# Mutating a minibinder against a DUF1801 domain-containing protein

Target, a DUF1801 domain-containing protein: MMQMREILFQAANETPGVGNITECLKWGEPSYLPEKSGVGTTVRLAWKQKQPGRVSVFLHCQTNLVERIRGIYPDVFSFEGNRQLSVPVGAPLPEEELQHCFSMALTYHLRKKTG

Starting binder: SSAALRRRLFELTLRGGSAGVEREAQRLARRGQAREARRLVAEYLREVQSASGGPPEDVAEKTREVLEIRARLERAIQ

Predicted starting complex, target first:
């Protein structure tokens, strides 16, 4: 999960308009959101006991981001429902794909304004 | 102290989720630091339950996980 955090912060640093990230626990899980309002939506990172050997990324279901990511990267991530994608631990992470997914979430509201 | 404990929880959950918290609590108990082990798990439970508006099934699942961790810790301490 430390690598996922590093990829998230890299995406934030390289994506214009994101700015500083608020990092906290939500419901016992690491959560990340741009500090400025109206920029992005929360990214939540989790280890789920029911899915051992995987690290999960949770995105707000009302964004439809998971559905959009499935369309872009159908073979990169595992998906569960409309708010969760995951990757196996112990293997190299799909860093470029993850950076893109984090950029989409962290600029979710900015992107909606520009179409 | 409370802020330090929340920071420690963040590091543990980032590295290993609820299992990471349990490993540390069990380590503390084995070293004779039962009070510290209990405080860690109690703070974790408070953190899980403190945020409003969370998905109910996610919150219920995490709460059950932490309660099971507490039960295992108490058995280990005895």
């Amino acid at each position: 999960m430390m690598q996922m955090r590093e990829i998230l912060f890299q995406a934030a640093n390289e994506t214009p308009g994101v700015g500083n990230i608020t990092e906290c626990l939500k419901w016992g899980e690491p959560s990340y959101l741009p500090e400025k309002s109206g920029v992005g939506t929360t990214v939540r990172l989790a280890w789920k006991q029911k899915q051992p050997g995987r690290v999960s990324v949770f995105l707000h279901c009302q964004t439809n981001l998971v559905e959009r990511i499935r369309g872009i990267y159908p073979d990169v991530f595992s998906f569960e429902g409309n708010r969760q994608l995951s990757v196996p631990v112990g293997a190299p992470l799909p860093e470029e794909e993850l950076q893109h997914c984090f950029s989409m979430a962290l600029t979710y509201h900015l992107r909606k304004k520009t179409g | 102290s409370s802020a330090a404990l929340r920071r420690r929880l963040f590091e543990l959950t980032l590295r290993g989720g609820s299992a990471g918290v349990e490993r540390e609590a069990q380590r503390l108990a084995r070293r004779g630091q039962a009070r510290e082990a209990r405080r860690l798990v109690a703070e974790y439970l408070r953190e899980v339950q403190s945020a409003s508006g969370g998905p109910p099934e996610d919150v219920a699942e995490k709460t059950r996980e932490v309660l099971e961790i507490r039960a295992r810790l108490e058995r280990a301490i005895q």

All structures and binding outcomes here are computed predictions, not experimental measurements.

## Helix 1 and the loop before helix 4

Phe10Thr shrinks a binder helix 1 side chain that rests against target Glu23, Cys24, Leu25 and Pro30. Might this mutant be expected to bind more poorly?

Result: No; predicted binding is similar, and the starting design stays. Thr10 reaches only target Glu23, while binder Pro55 and Asp58 lose target Trp27 and Arg44, respectively. The aromatic ring appears dispensable.

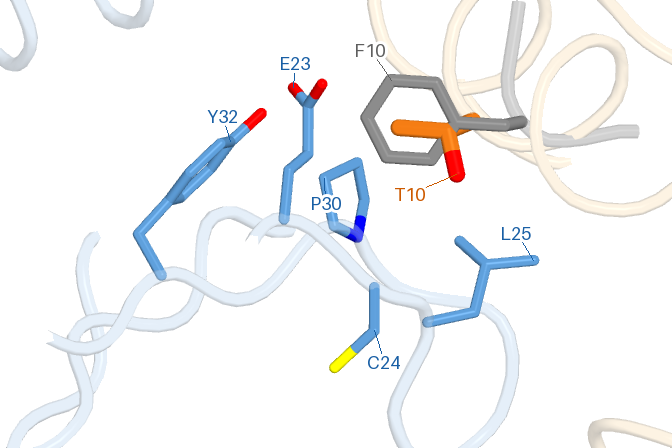
Phe10Thr, with the old side chain gray, the new one orange, and target Glu23, Cys24, Leu25, Pro30 and Tyr32 blue. Each close-up shows one of several predicted models, with close polar atoms joined by dashes; the text counts only contacts that most of the models share.

Gly54Tyr puts a ring in the binder loop before helix 4, where glycine grazes target Trp27. Does this mutant bind less or more avidly?

Result: Less avidly, by prediction, so Gly54 stays. The mutant cannot be placed reliably on the target. The loop may need glycine's small size or backbone freedom.

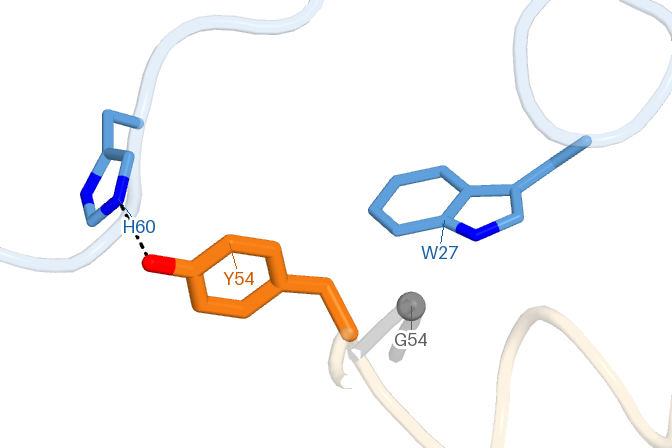
Gly54Tyr with target Trp27 and His60.

Leu14Lys adds a charge to binder helix 1, where leucine contacts target Met1, Met2, Arg5 and Pro30. Would this mutant outcompete the best design so far?

Result: Yes, it is predicted to, and Lys14 is kept. It lies against target Arg5 despite their like charges, which hardly explains the gain. The benefit may be indirect: binder Tyr44 and Glu65 gain hydrogen bonds to the backbones of target Gly28 and Gln49, respectively.

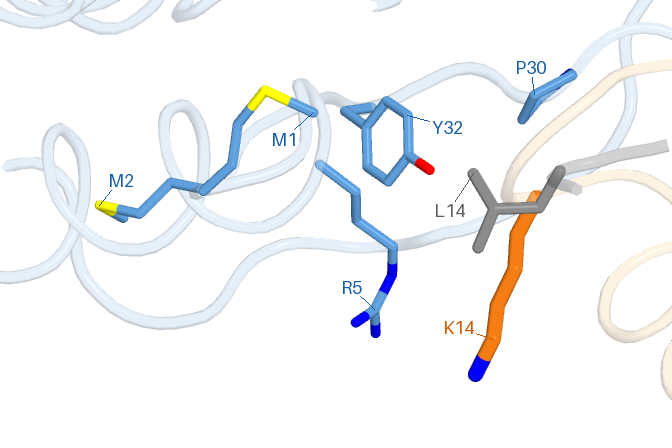
Leu14Lys with target Met1, Met2, Arg5 and Pro30.

Thr13Tyr enlarges a binder helix 1 residue that only brushes target Leu25, Gly28, Pro30 and Trp47. Might binding suffer?

Result: Yes, far poorer binding is expected, and Thr13 stays. No dependable bound arrangement emerges. Perhaps the gap that holds threonine is too narrow for a ring.

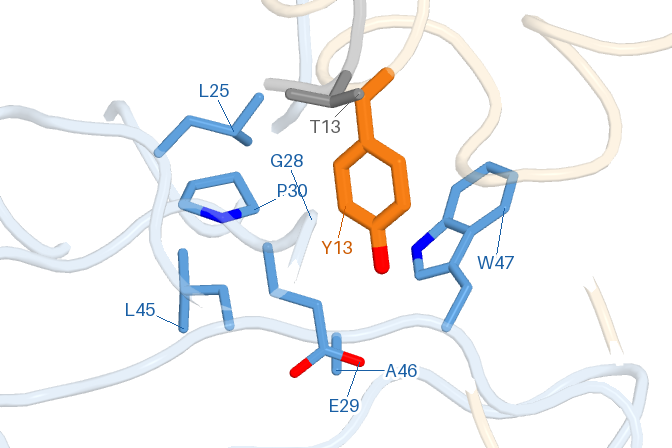
Thr13Tyr with target Leu25, Gly28, Pro30 and Trp47.

Lys14Leu and Gly16His come together. Binder Lys14 lies against target Arg5, while Gly16, in the following loop, skims target Trp47. Is binding less or more avid?

Result: Less avid, as modelled, and neither mutation is kept. Leu14 regains its earlier contacts, and His16 scarcely meets target Trp47. Binder Tyr44 and Glu65 lose their hydrogen bonds to the target backbone, a possible cause, although this pair cannot apportion the blame.

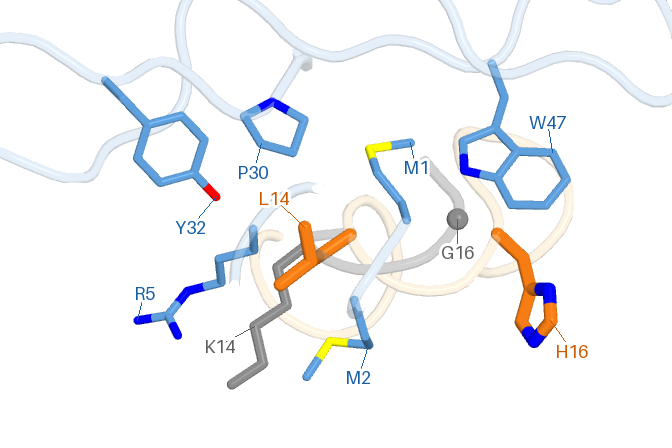
Lys14Leu and Gly16His with target Met1, Met2, Arg5, Pro30 and Trp47.

Ala51Tyr changes a binder loop residue resting on target Trp27. Alongside it, Glu61Asp shortens a helix 4 residue that forms a salt bridge with target Lys48 and touches Lys50. Would this mutant outcompete the best design so far?

Result: Yes, it is expected to, and both mutations carry forward. Tyr51 lies against target Lys26 and Trp27, hydrogen-bonds to the Leu25 backbone, and bonds to Trp27 through its own backbone. Asp61 makes its salt bridge with target Lys50. Either the broader packing or the new charge pairing could be responsible.

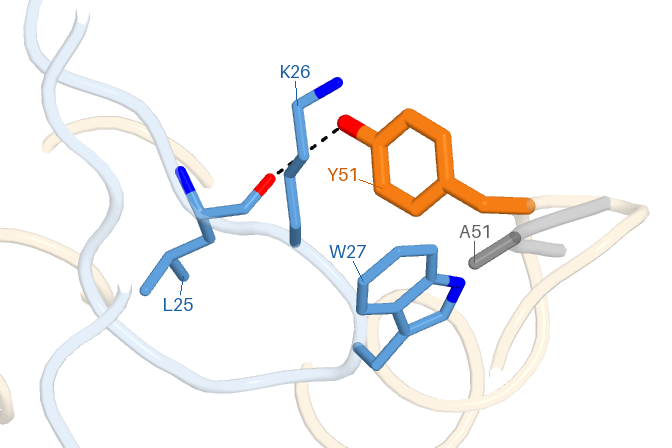
Ala51Tyr with target Leu25, Lys26 and Trp27.

Lys14Leu now comes alone, removing the helix 1 charge beside target Arg5. Might this mutant bind more poorly?

Result: Yes, much poorer binding is predicted, so Lys14 remains. Leucine again contacts target Met1, Met2, Arg5 and Pro30, but binder Arg15 loses a salt bridge to target Glu6, and binder Glu65 its hydrogen bond to target Gln49. Extra local packing seems to cost polar contacts elsewhere.

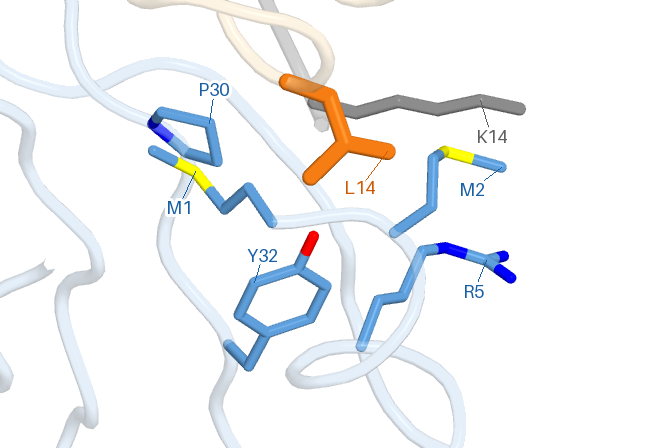
Lys14Leu with target Met1, Met2, Arg5 and Pro30.

## The charged face of helix 4

Asp58Val removes a binder helix 4 carboxylate that forms salt bridges with target Arg44, Lys48 and Arg83. Does the mutant bind less or more avidly?

Result: Far less avidly, by prediction, and Asp58 stays. The mutant has no trustworthy position on the target, probably because nonpolar valine cannot balance that cluster of positive charges.

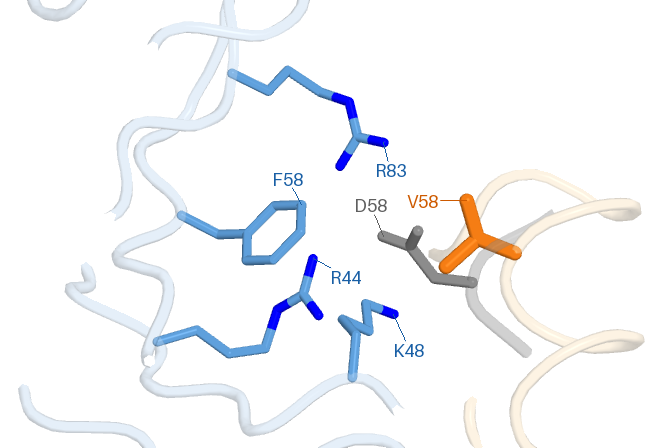
Asp58Val, laid onto the earlier design's pose, with target Arg44, Lys48, Phe58 and Arg83.

Lys62Arg swaps positive side chains in binder helix 4, where lysine lies along target Glu29 in a salt bridge. Would arginine outcompete lysine?

Result: No, it is predicted to lose, so Lys62 stays. Arg62 keeps the bridge and adds a hydrogen bond to the target Trp27 backbone, but it also approaches target Arg44. That repulsion may outweigh the new bond.

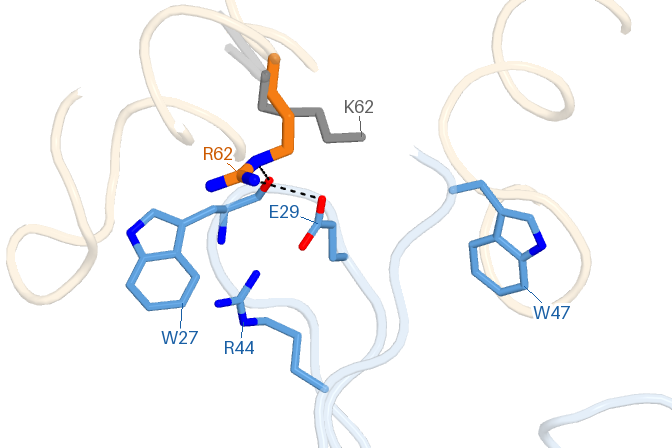
Lys62Arg with target Trp27, Glu29, Arg44 and Trp47.

## Around target Leu25 and Trp27

Phe10Leu replaces the binder helix 1 ring, which now contacts target Glu23, Cys24, Leu25, Pro30 and Tyr32. Might binding be poorer?

Result: No; better binding is predicted, and Leu10 is adopted. It touches only target Glu23, Cys24 and Leu25, so contacts alone do not explain the gain. Since threonine merely matched phenylalanine earlier, a medium hydrophobic side chain may fit best.

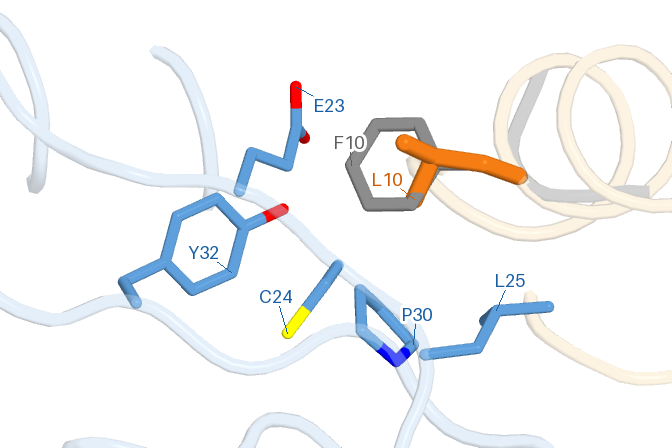
Phe10Leu with target Glu23, Cys24, Leu25, Pro30 and Tyr32.

Val48Phe enlarges a binder helix 3 residue that sits against target Trp27. Is the mutant a less or more avid binder?

Result: Less avid, as computed, and Val48 stays. Phe48 still meets target Trp27, but binder Tyr51 loses its backbone hydrogen bond to that residue and binder Pro55 its contact. Binder Asp58 also parts from target Arg83. The ring may wedge the surfaces apart.

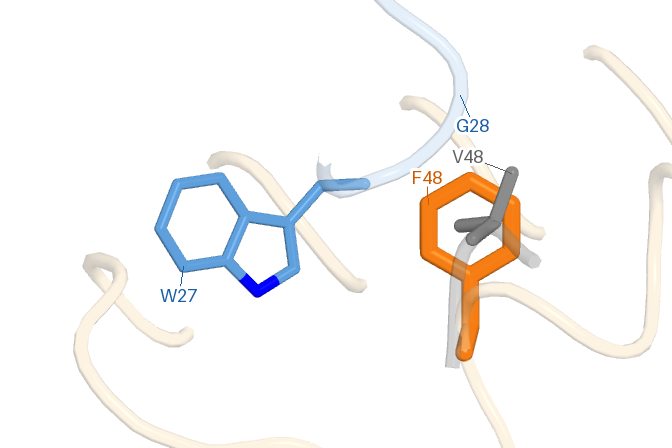
Val48Phe, with the old binder laid onto the new pose, beside target Trp27 and Gly28.

Ser52Pro alters a binder loop residue with no consistent target contact. Would this mutant outcompete the best design so far?

Result: Yes, it is predicted to, and Pro52 is kept. Proline only grazes target Trp27. Binder Glu47 gains a hydrogen bond to the target backbone at Gly28, while binder Tyr51 loses its bond to target Leu25. Proline's restricted backbone may hold the loop in a useful shape.

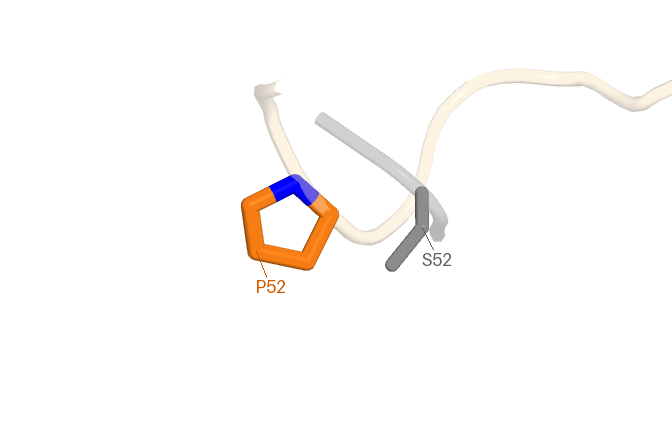
Ser52Pro, with no target residue near enough to draw.

## Target Gln49 and the Trp27 loop

Glu65Tyr replaces a binder helix 4 residue that touches target Gln49 and hydrogen-bonds to its backbone. Might this weaken binding?

Result: Yes, far weaker binding is expected, so Glu65 stays. Tyr65 keeps the contact without the bond. Helix 1 gains contacts, but binder Val48 and Asp58 lose target Trp27 and Arg83, respectively, suggesting that the binder shifts without this anchor.

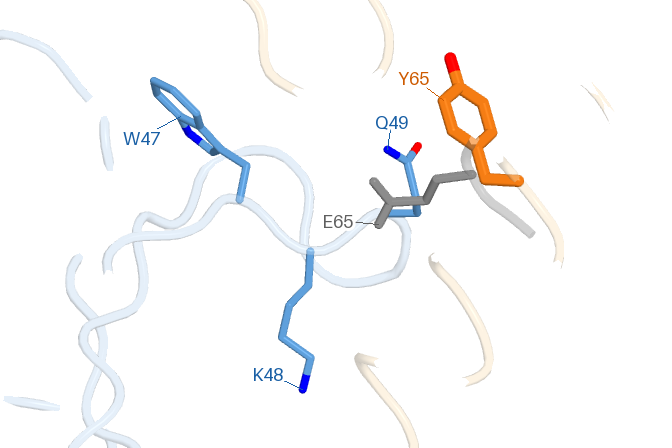
Glu65Tyr with target Trp47, Lys48 and Gln49.

Tyr51Leu replaces the binder loop residue that lies against target Lys26 and Trp27, now hydrogen-bonding to both. Does the mutant bind less or more avidly?

Result: About equally avidly, by prediction, and Tyr51 remains. Leu51 keeps the packing and the backbone bond to target Trp27, and binder Leu10 picks up target Pro30. The tyrosine hydroxyl therefore seems unnecessary.

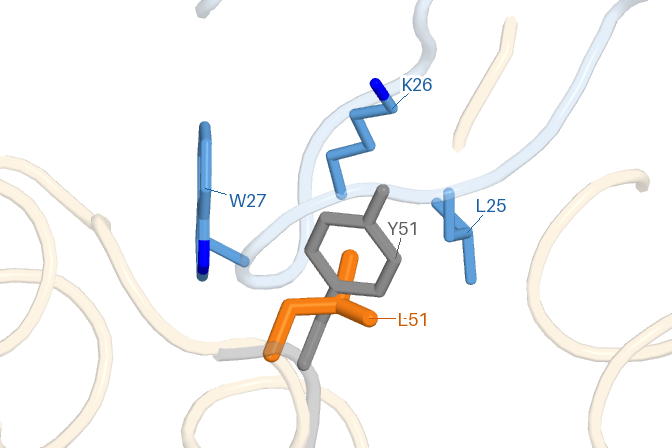
Tyr51Leu with target Leu25, Lys26 and Trp27.

Gly54Met puts a flexible side chain on the binder loop where glycine skims target Trp27. Would this mutant outcompete the best design so far?

Result: No, it is predicted to lose heavily, and Gly54 stays. Met54 reaches target Trp27 and Arg44, but binder Val48 and Pro55 lose the former and binder Asp58 the latter. Together with the tyrosine result, this suggests that bulk here displaces more useful contacts.

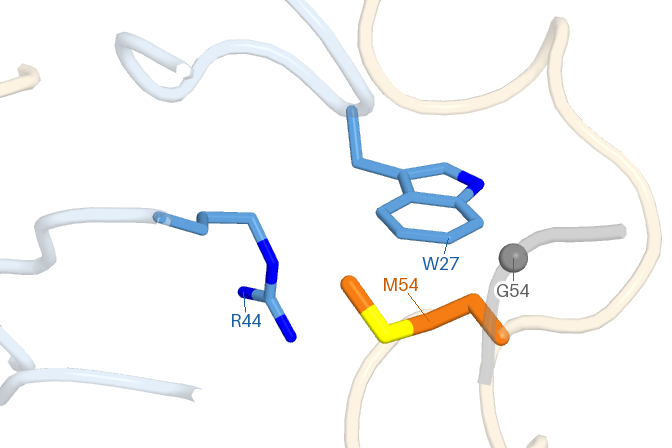
Gly54Met with target Trp27 and Arg44.

Thr13Ser trims a methyl group from the binder helix 1 residue that brushes target Leu25, Gly28, Pro30 and Trp47. Might this mutant bind more poorly?

Result: No; similar binding is expected, and Thr13 is retained. Ser13 lightly meets the same target residues except Gly28, which binder Lys62 now contacts. Small size appears to matter more than the methyl group.

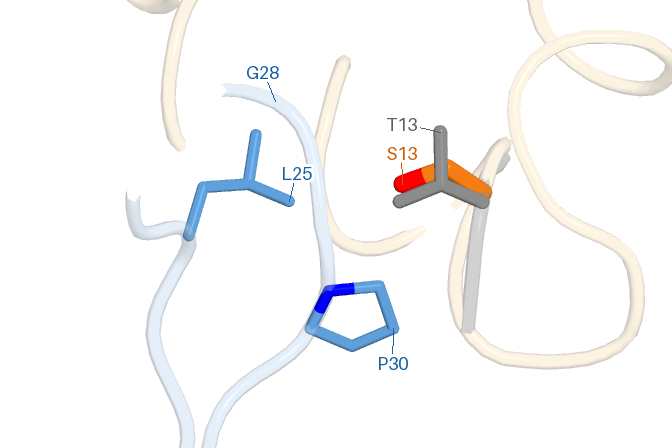
Thr13Ser with target Leu25, Gly28 and Pro30.

Glu47Phe replaces a binder helix 3 residue that rests on target Leu25 and hydrogen-bonds to the target Gly28 backbone. Is binding less or more avid?

Result: Far less avid, as modelled, so Glu47 stays. Phe47 still touches target Leu25 but cannot make the hydrogen bond, a likely cause of the loss. Binder Asp58 also loses its bridge to target Lys48, and binder Asp61 its packing against target Lys50.

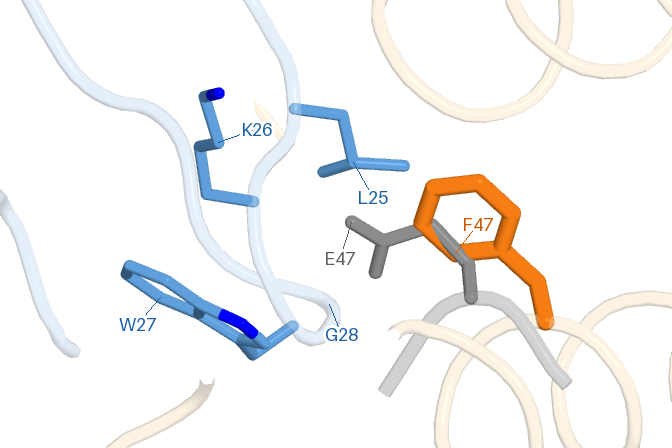
Glu47Phe with target Leu25, Lys26, Trp27 and Gly28.

## The whole interface

The best design overall carries Phe10Leu, Leu14Lys, Ala51Tyr, Ser52Pro and Glu61Asp. It is predicted to bind far better than the starting design, through a confidently modelled interface.

Final binder: SSAALRRRLLELTKRGGSAGVEREAQRLARRGQAREARRLVAEYLREVQSYPGGPPEDVADKTREVLEIRARLERAIQ

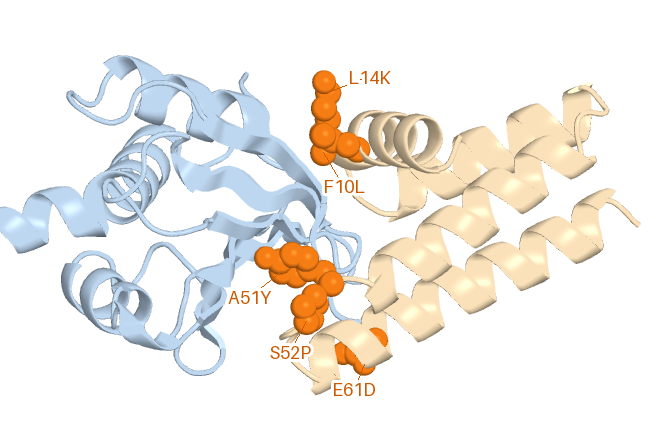
The final complex, with the target pale blue, the binder pale orange and the mutated side chains as orange spheres.

The predictions favor surrounding target Trp27 with binder Val48, Pro55, Val59 and a tyrosine or leucine at 51, supported by proline at 52 and glycine at 54. On binder helix 1 they favor leucine at 10, a small residue at 13, and lysine over leucine at 14.

They also favor well-placed polar side chains. Binder Asp58 faces target Arg44, Lys48 and Arg83, while binder Arg15, Asp61 and Lys62 pair with target Glu6, Lys50 and Glu29, respectively. Binder Tyr44 and Glu47 hydrogen-bond to the target backbone at Gly28, and binder Glu65 does so at target Gln49.

The changes to avoid, according to the predictions, are added bulk at binder positions 13, 48 and 54, arginine at 62, and hydrophobic or aromatic replacements for the acids at 47, 58 and 65.